Antibody Fv substitutions against Steinernema DnaJ homolog subfamily B member 9

A phenylalanine in a loop was the most distinctive residue of this site on DnaJ homolog subfamily B member 9 from Steinernema. Beside it lay a helical stretch bearing arginine, valine, glutamate and histidine side chains. All structures and binding effects described here came from calculation, not from experiment.

The target sequence, possibly a single domain of the protein: MFPNRLCPKNFYDLLGIRQNATNAELREAYNSLTRNYHPFTATREEVDKHERIHAAYDVLRDSSRRQRYDQILARNAGIPSTKPTFWEQPIM

The starting Fv: VH: EVKLVESGGGLVQPGGSLKLSCAASGIDFDDYAASWVRQTPEKRLEWVAYISPRGSLKYYPDTVKGRFTISRDNAKNSLYLQMSSLRSEDTAMYYCARDTNEDSVPFLFPVWGAGTTVTVSS VL: DIQMTQSPSSLSASLGGKVTITCKASQDISKYLAWYQHKPGKGPRLLIQYTSKLQPDIPSRFTGSGSGRDYSFSISNLEPEDIAIYYCLQYYSSLTFGGGTQLEIK

A model of the two together, with the target as the first chain:
């Protein structure tokens, strides 16, 4: 197995922002990551990446979903975890 | 062989609703983006909806935005188009189309179904 | 929105001949242009993508060229099977088809 660390820890890491980012900073990060995305000329890898970025933004841009996500994130940070994937627990 | 089969077309009154289905076989549909494209009675082709492979990104032209919703159920290898507030200008043959998105330059719709007819009239 | 103006709307030509169809975009589309063939009772068939890249199993007598806003499609050595409606499609921004060209062969 080759070393890699292409798995972001959480939605904030995926968007390249801190957990205390403002709504404006969140929106700017999303816009920067998606500015040049063209769905009809995108490769399969580009489509997959942008689906993940959009899913993260969709949770974090809503204050209610973001609060629930932050509660889940705080709970997991206090307990050592063997789970391999940390963004699979979106707020419903 | 790869096959796309549309269904759910029919006659409907203006203002009505209709849901189209597209069943895919011969591929794992969740590897591909998909679209609905329609051909009007005047033989014009119009793209009406796009959905990404996981279904999280959806795009529509202004002509149908707010009235049409594309969706997919990858477990059933199926694509859907929910149409509401139908108008006479929505009368068309509706095609399901799949992107290949493999090794080449991104491109459109090498695989299409044979279509299903929607007629909107009083 | 990018508008596509396809010309002519109809053509009549002889077997073995050559025809040319054009599409003009309302803005530069950077060669993101495809050509389709559509016959009744079937879904459209992709012939050419990215201006000139011929799809597998499509005969080389189908050709495409162009850049910027101006694109051309030609069929040489016409055969009876070529009777169809032909469409260009820009996929640079959104998707817009040309108005179509009905080809008849005598």
């Amino acid at each position: 197995m080759f070393p890699n660390r292409l798995c972001p820890k959480n939605f904030y890491d995926l968007l390249g922002i801190r957990q205390n980012a403002t709504n404006a900073e969140l929106r700017e990060a999303y816009n920067s990551l998606t500015r040049n995305y063209h769905p009809f000329t995108a490769t399969r890898e580009e489509v997959d990446k942008h689906e993940r970025i959009h899913a993260a933004y969709d949770v974090l841009r809503d204050s209610s979903r973001r609060q629930r996500y932050d509660q889940i994130l705080a709970r997991n940070a206090g307990i050592p975890s063997t789970k391999p994937t940390f963004w699979e627990q979106p707020i419903m | 062989e790869v096959k796309l089969v549309e269904s759910g077309g029919g006659l409907v009154q203006p203002g009505g609703s209709l849901k189209l289905s597209c069943a895919a076989s011969g591929i794992d549909f969740d590897d591909y983006a998909a679209s609905w494209v329609r051909q009007t009675p005047e033989k014009r082709l119009e793209w009406v909806a796009y959905i990404s492979p996981r279904g999280s990104l959806k795009y529509y032209p202004d002509t149908v935005k707010g009235r049409f919703t594309i969706s997919r159920d990858n477990a059933k290898n199926s694509l859907y188009l929910q149409m509401s507030s139908l108008r006479s200008e929505d009368t068309a043959m509706y095609y399901c189309a799949r992107d290949t998105n493999e090794d080449s330059v991104p491109f459109l719709f090498p695989v299409w179904g044979a279509g299903t007819t929607v007629t909107v009239s009083s | 929105d990018i508008q596509m103006t396809q010309s002519p709307s109809s053509l009549s030509a002889s077997l073995g001949g050559k025809v040319t169809i054009t599409c003009k975009a309302s803005q530069d589309i950077s060669k993101y242009l495809a050509w389709y063939q559509h016959k009744p009772g079937k879904g459209p068939r992709l012939l050419i993508q990215y201006t000139s890249k011929l799809q597998p199993d499509i005969p080389s007598r189908f050709t495409g060229s162009g850049s910027g806003r101006d694109y051309s499609f030609s069929i040489s050595n016409l055969e009876p099977e070529d009777i169809a409606i032909y469409y260009c499609l820009q996929y640079y921004s959104s998707l817009t088809f040309g108005g179509g060209t009905q080809l008849e062969i005598k």

Residues are numbered sequentially along each chain, not by an antibody numbering scheme. Binder residues carry the label VH or VL. In the starting model, residues from both chains surrounded target Phe40, VH CDR-H2 lay against the helix around target Glu51, and VH Asp31 formed a salt bridge with target Arg44. Each variant was made from, and compared with, the best design so far, called the template.

Variant 1. With threonine in place of VH Glu102, predicted binding was improved. The glutamate, in CDR-H3, had made no steady contact with the target, and the threonine only grazed target Arg44. Elsewhere, VH Pro53 came to rest against that arginine, while VH Asp31 lost its salt bridge to it. The surroundings of the arginine had evidently shifted, but these mixed changes did not clearly explain the gain. This variant became the template.

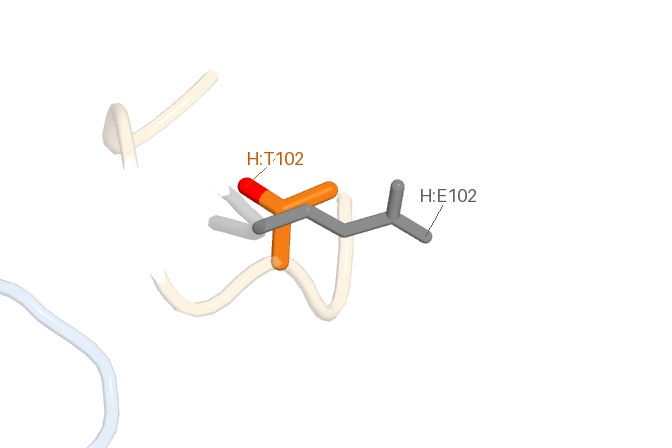
Threonine in place of VH Glu102, with the old side chain gray and the new one orange; target residues, blue in the close-ups, are here too distant to be drawn. Each close-up shows one of several predicted models, with close polar atoms joined by dashes; only those that persist from model to model count as bonds in the text.

Variant 2. Glycine in place of VH Pro53 was strongly disfavored by the calculation. The proline ring, in CDR-H2, had lain against target Arg44 and Val47, and without it the Fv could not be placed reliably on the target. Glycine offers no side chain to cover a valine and frees a backbone that proline restrains, so the loss of either packing or loop shape may have been responsible. The template was kept.

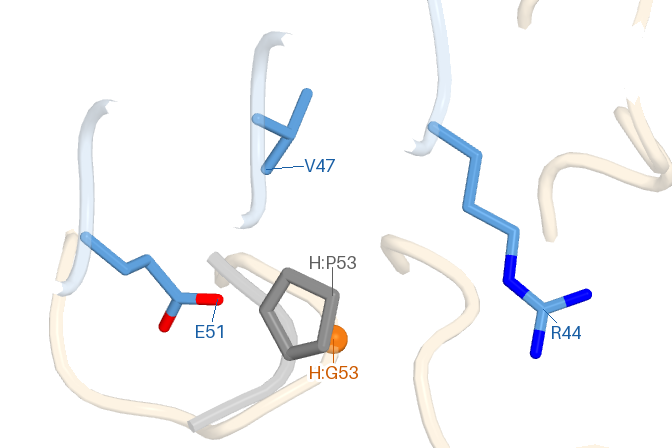
Glycine in place of VH Pro53, shown with target Arg44, Val47 and Glu51.

Variant 3. Phenylalanine in place of VL Leu95 came out far behind in the prediction. The leucine, in CDR-L3, had been part of the hydrophobic lining around target Phe40, and the variant gave no trustworthy binding arrangement. Hydrophobic character alone was apparently not enough, perhaps because a larger, flat ring did not fit where the branched leucine had. The leucine stayed.

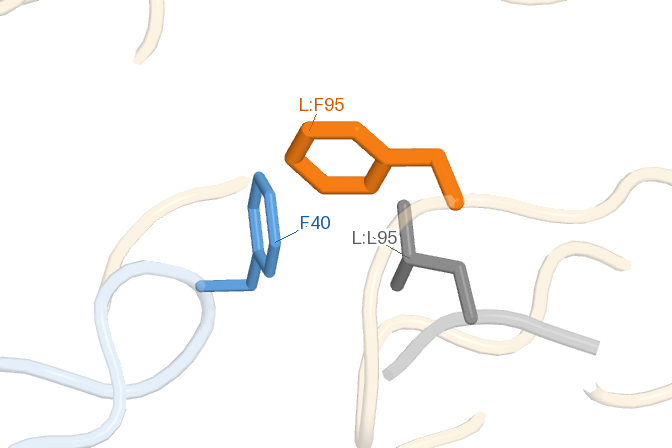
Phenylalanine in place of VL Leu95, shown with target Phe40.

Variant 4. Isoleucine in place of VH Arg54 greatly reduced predicted binding. In the template, this CDR-H2 arginine had leaned against target Glu51 and hydrogen-bonded to it through its own backbone. The model of the variant complex was too uncertain to show what became of those contacts. A long, positively charged side chain plausibly suited this acidic part of the helix better than a nonpolar one. The substitution was dropped.

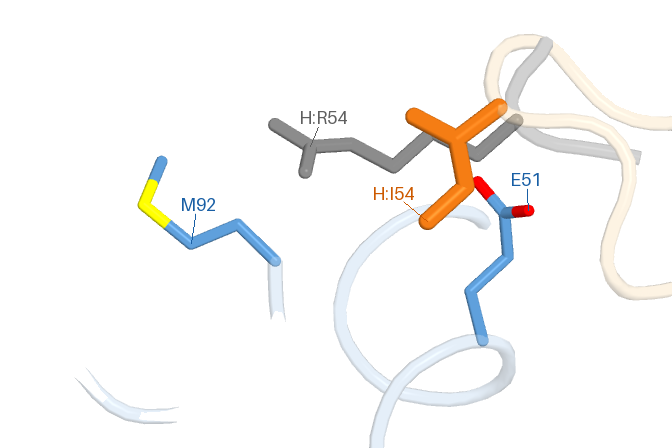
Isoleucine in place of VH Arg54, shown with target Glu51 and Met92.

Variant 5. Arginine in place of VH Ser52 fell far behind the template in the prediction. The serine, also in CDR-H2, had sat close against target Glu51 and formed a hydrogen bond with it. Although arginine can pair with glutamate, no dependable complex emerged. The likely reason was space: a small hydroxyl side chain could reach the glutamate where a much longer one would crowd the interface. The serine was retained.

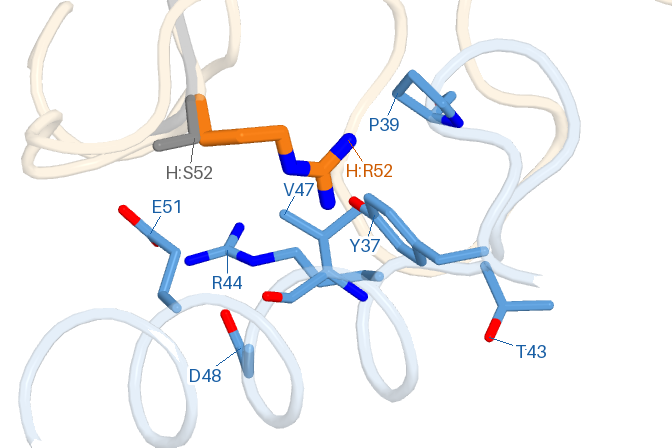
Arginine in place of VH Ser52, with the variant laid onto the template's pose, shown with target residues including Pro39, Val47, Asp48 and Glu51.

Variant 6. Tryptophan in place of VH Asp30 left predicted binding essentially unchanged. The aspartate, in CDR-H1, had only brushed target Arg44, and the tryptophan found no lasting contact. Tolerance of so large a change in size and charge suggested a position on the rim that contributed little. The template stood.

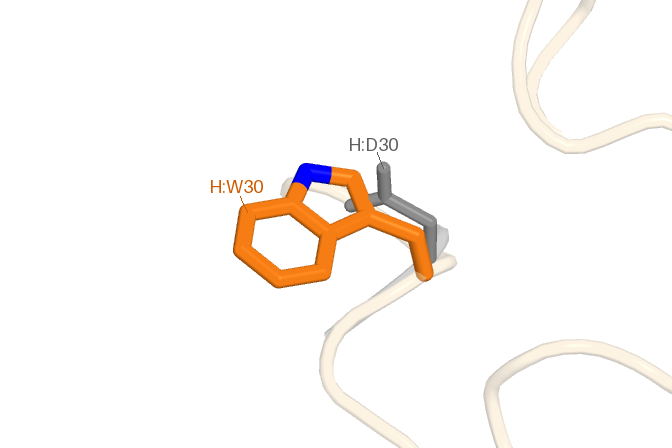
Tryptophan in place of VH Asp30, with no target residue near enough to be drawn.

Variant 7. With threonine in place of VH Tyr50, the design came out behind in the prediction. The CDR-H2 tyrosine had spanned target Pro39 and Phe40, whereas threonine reached only the phenylalanine. VH Tyr59 picked up a contact with target Phe40, but VH Pro53 lost target Arg44 and VH Leu57 lost target Tyr37. Aromatic rings stack well against proline, and removing this one seemed to loosen the neighboring contacts too. The tyrosine remained.

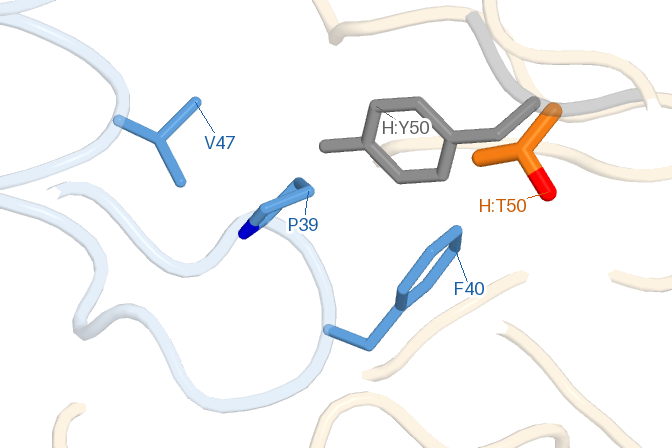
Threonine in place of VH Tyr50, shown with target Pro39, Phe40 and Val47.

Variant 8. The calculation heavily disfavored tryptophan in place of VH Arg54. As with isoleucine, the arginine's packing and backbone hydrogen bond at target Glu51 gave way to a complex that could not be modelled with confidence. An aliphatic and an aromatic replacement had now both fared badly, pointing to a need for the arginine's charge or flexibility, though the two could not be told apart. The template did not change.

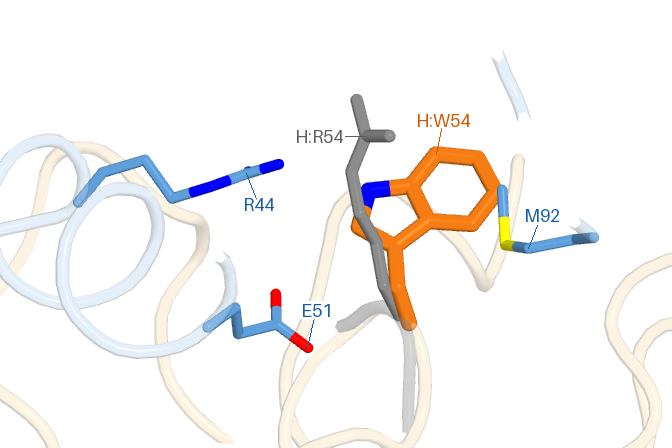
Tryptophan in place of VH Arg54, with the variant laid onto the template's pose, shown with target Arg44, Glu51 and Met92.

Variant 9. With serine in place of VH Pro106, predicted binding was sharply reduced. The proline had rested on target Thr41, immediately after the phenylalanine, and the serine variant had no reliable placement. Serine is polar and more flexible, so it may have removed both a small nonpolar surface and a restraint on the shape of CDR-H3. The proline was kept.

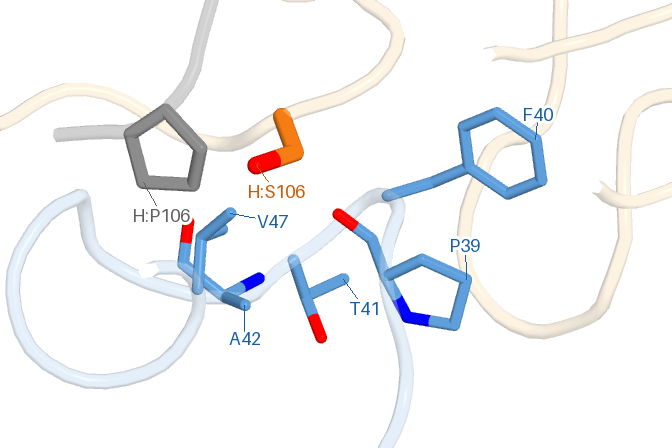
Serine in place of VH Pro106, with the variant laid onto the template's pose, shown with target Pro39, Phe40, Thr41, Ala42 and Val47.

Variant 10. Isoleucine in place of VH Ser56 came out ahead in the prediction. The CDR-H2 serine had hydrogen-bonded to target Glu51 through its side chain, and to target Glu51 and His54 through its backbone. Isoleucine instead lay against both residues. Glutamate's methylene groups and histidine's ring offer surfaces for nonpolar contact, and covering them was apparently worth more than the hydroxyl's hydrogen bond. This variant was carried forward as the template.

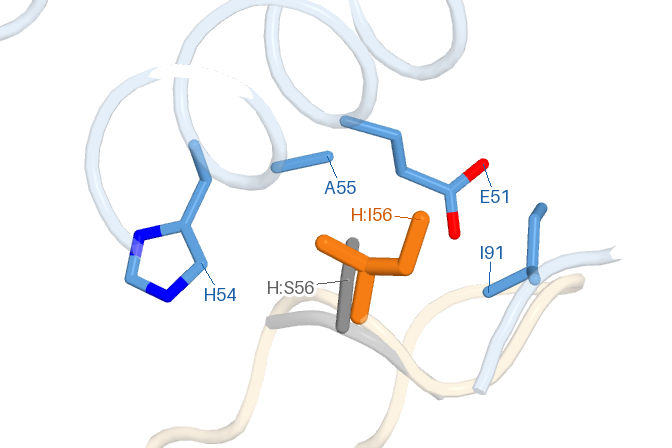
Isoleucine in place of VH Ser56, shown with target Glu51, His54, Ala55 and Ile91.

Variant 11. Tryptophan in place of VH Thr100, aspartate in place of VH Asn101 and aspartate in place of VH Ser104 together made no real difference to predicted binding. In CDR-H3, the tryptophan reached target Arg44 and Val47, where threonine had made no steady contact. VH Asp101 lost the asparagine's hydrogen bond to target Arg44 and formed no salt bridge in exchange, while VH Asp104 gained a faint contact with target Thr43. A gain and a loss may have cancelled, but the effects could not be separated. None of these substitutions was adopted here.

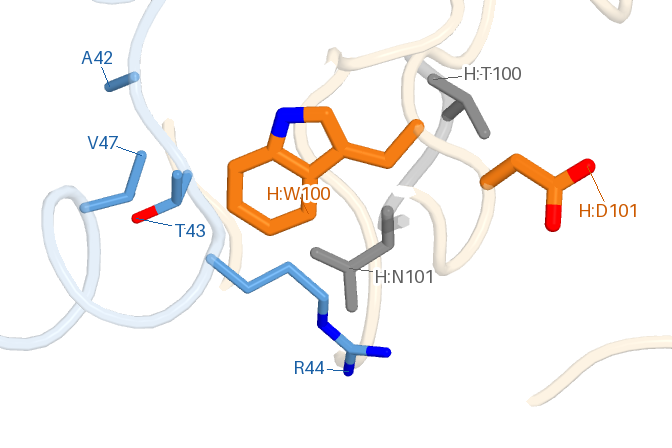
Tryptophan in place of VH Thr100 and aspartate in place of VH Asn101, shown with target Ala42, Thr43, Arg44 and Val47.

Variant 12. Proline in place of VL Leu95 put the design far behind in the prediction. The leucine had touched target Phe40, and once again its replacement left the position of the Fv uncertain. Proline has a shorter reach and could also have distorted CDR-L3. Together with the phenylalanine result, this suggested that leucine's particular size and shape mattered. The template was retained.

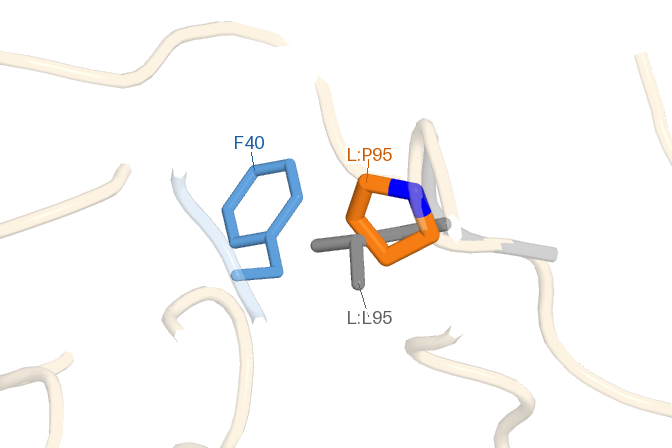
Proline in place of VL Leu95, with the variant laid onto the template's pose, shown with target Phe40.

Variant 13. Isoleucine in place of VH Asp31, isoleucine in place of VL Tyr91 and aspartate in place of VL Leu95 were, in combination, strongly disfavored by the calculation. In the template, the backbone of VH Asp31 had hydrogen-bonded to target Arg44, VL Tyr91 had contacted target Phe40 and Thr41, and VL Leu95 had adjoined target Phe40. No credible complex was obtained. Removing an aromatic wall and placing a charge beside the phenylalanine were both plausible causes, but no single substitution could be blamed. All were discarded.

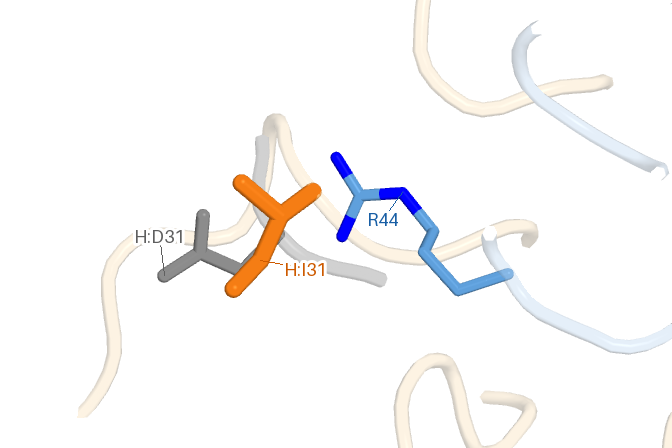
Isoleucine in place of VH Asp31, with the variant laid onto the template's pose, shown with target Arg44.

Variant 14. With aspartate in place of VH Ser104, predicted binding stayed about the same. Neither side chain held a steady contact with the target, so the added negative charge appeared to have no partner. The template was left as it was.

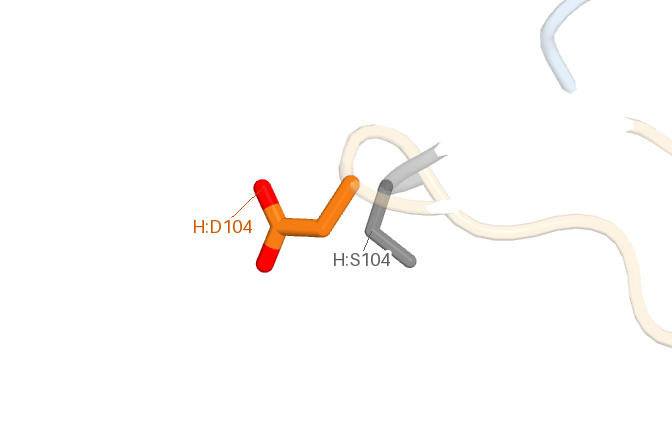
Aspartate in place of VH Ser104, with no target residue close enough to be drawn.

Variant 15. Leucine in place of VH Asp99, tryptophan in place of VH Thr100 and aspartate in place of VH Ser104 were together favored by the calculation. None of the replaced residues had made steady contact. The leucine joined the lining around target Phe40, and the tryptophan lay across target Thr43, Arg44 and Val47 while hydrogen-bonding to the backbone of target Ala42. VH Asp104 lightly touched target Thr43 and Arg44. That arginine also gained a contact with VH Tyr32 and hydrogen bonds to the backbones of VH Asn101 and Thr102. Since the aspartate alone had been neutral, the gain probably involved the leucine, the tryptophan or both. Unlike variant 11, this one also kept VH Asn101, so the leucine could not be credited alone. It became the template.

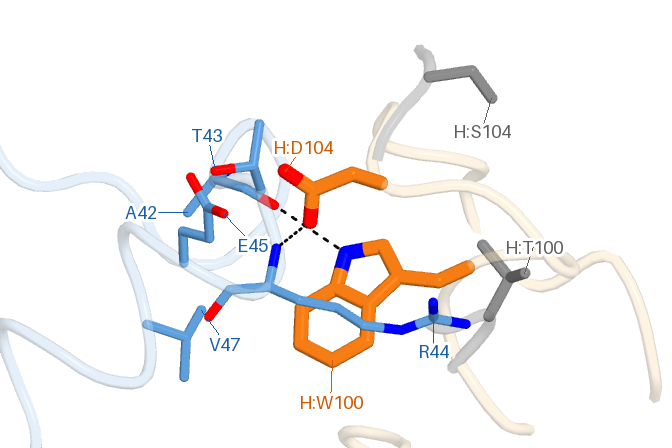
Tryptophan in place of VH Thr100 and aspartate in place of VH Ser104, shown with target Ala42, Thr43, Arg44, Glu45 and Val47.

Variant 15 was the best design overall, far ahead of the starting Fv in predicted binding, and its interface was modelled with confidence. It carried the substituted residues VH Ile56, Leu99, Trp100, Thr102 and Asp104, with VL unaltered.

The final sequence: VH: EVKLVESGGGLVQPGGSLKLSCAASGIDFDDYAASWVRQTPEKRLEWVAYISPRGILKYYPDTVKGRFTISRDNAKNSLYLQMSSLRSEDTAMYYCARLWNTDDVPFLFPVWGAGTTVTVSS VL: DIQMTQSPSSLSASLGGKVTITCKASQDISKYLAWYQHKPGKGPRLLIQYTSKLQPDIPSRFTGSGSGRDYSFSISNLEPEDIAIYYCLQYYSSLTFGGGTQLEIK

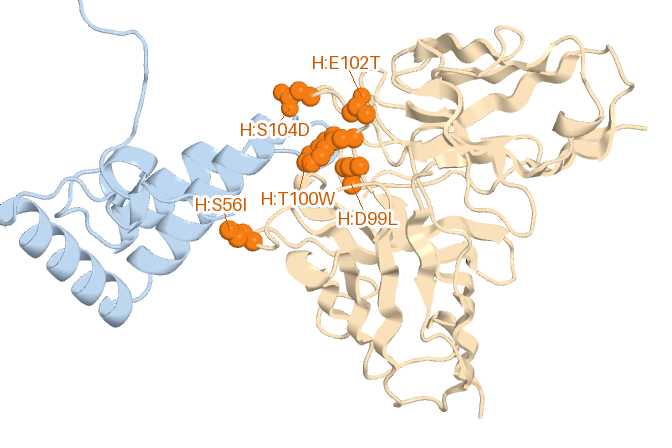
The whole final complex, with the target pale blue, the binder pale orange and the side chains that differ from the start as orange spheres.

The predictions favored a closely fitted hydrophobic enclosure for target Phe40. In the final model it comprised VH Trp47, Tyr50, Leu99, Leu108 and Phe109 with VL Tyr91 and Leu95. Of the residues tested singly there, leucine was preferred at VL position 95, and an aromatic ring able to reach target Pro39 at VH position 50.

At target Glu51, the calculation favored a small hydrogen-bonding side chain at VH position 52, arginine at VH position 54, and a branched nonpolar side chain at VH position 56 that also covered target His54. Target Arg44 was held in the best design by backbone hydrogen bonds and by the rings of VH Tyr32 and Trp100, without a salt bridge. Threonine was preferred to glutamate at nearby VH position 102, while the changes at VH positions 30 and 104 mattered little on their own.

The changes to avoid, according to the predictions, were replacing VH Pro53 or Pro106 with flexible residues, putting a long side chain at VH position 52 or a hydrophobic one at VH position 54, shrinking VH Tyr50, and altering the shape of VL Leu95 beside target Phe40.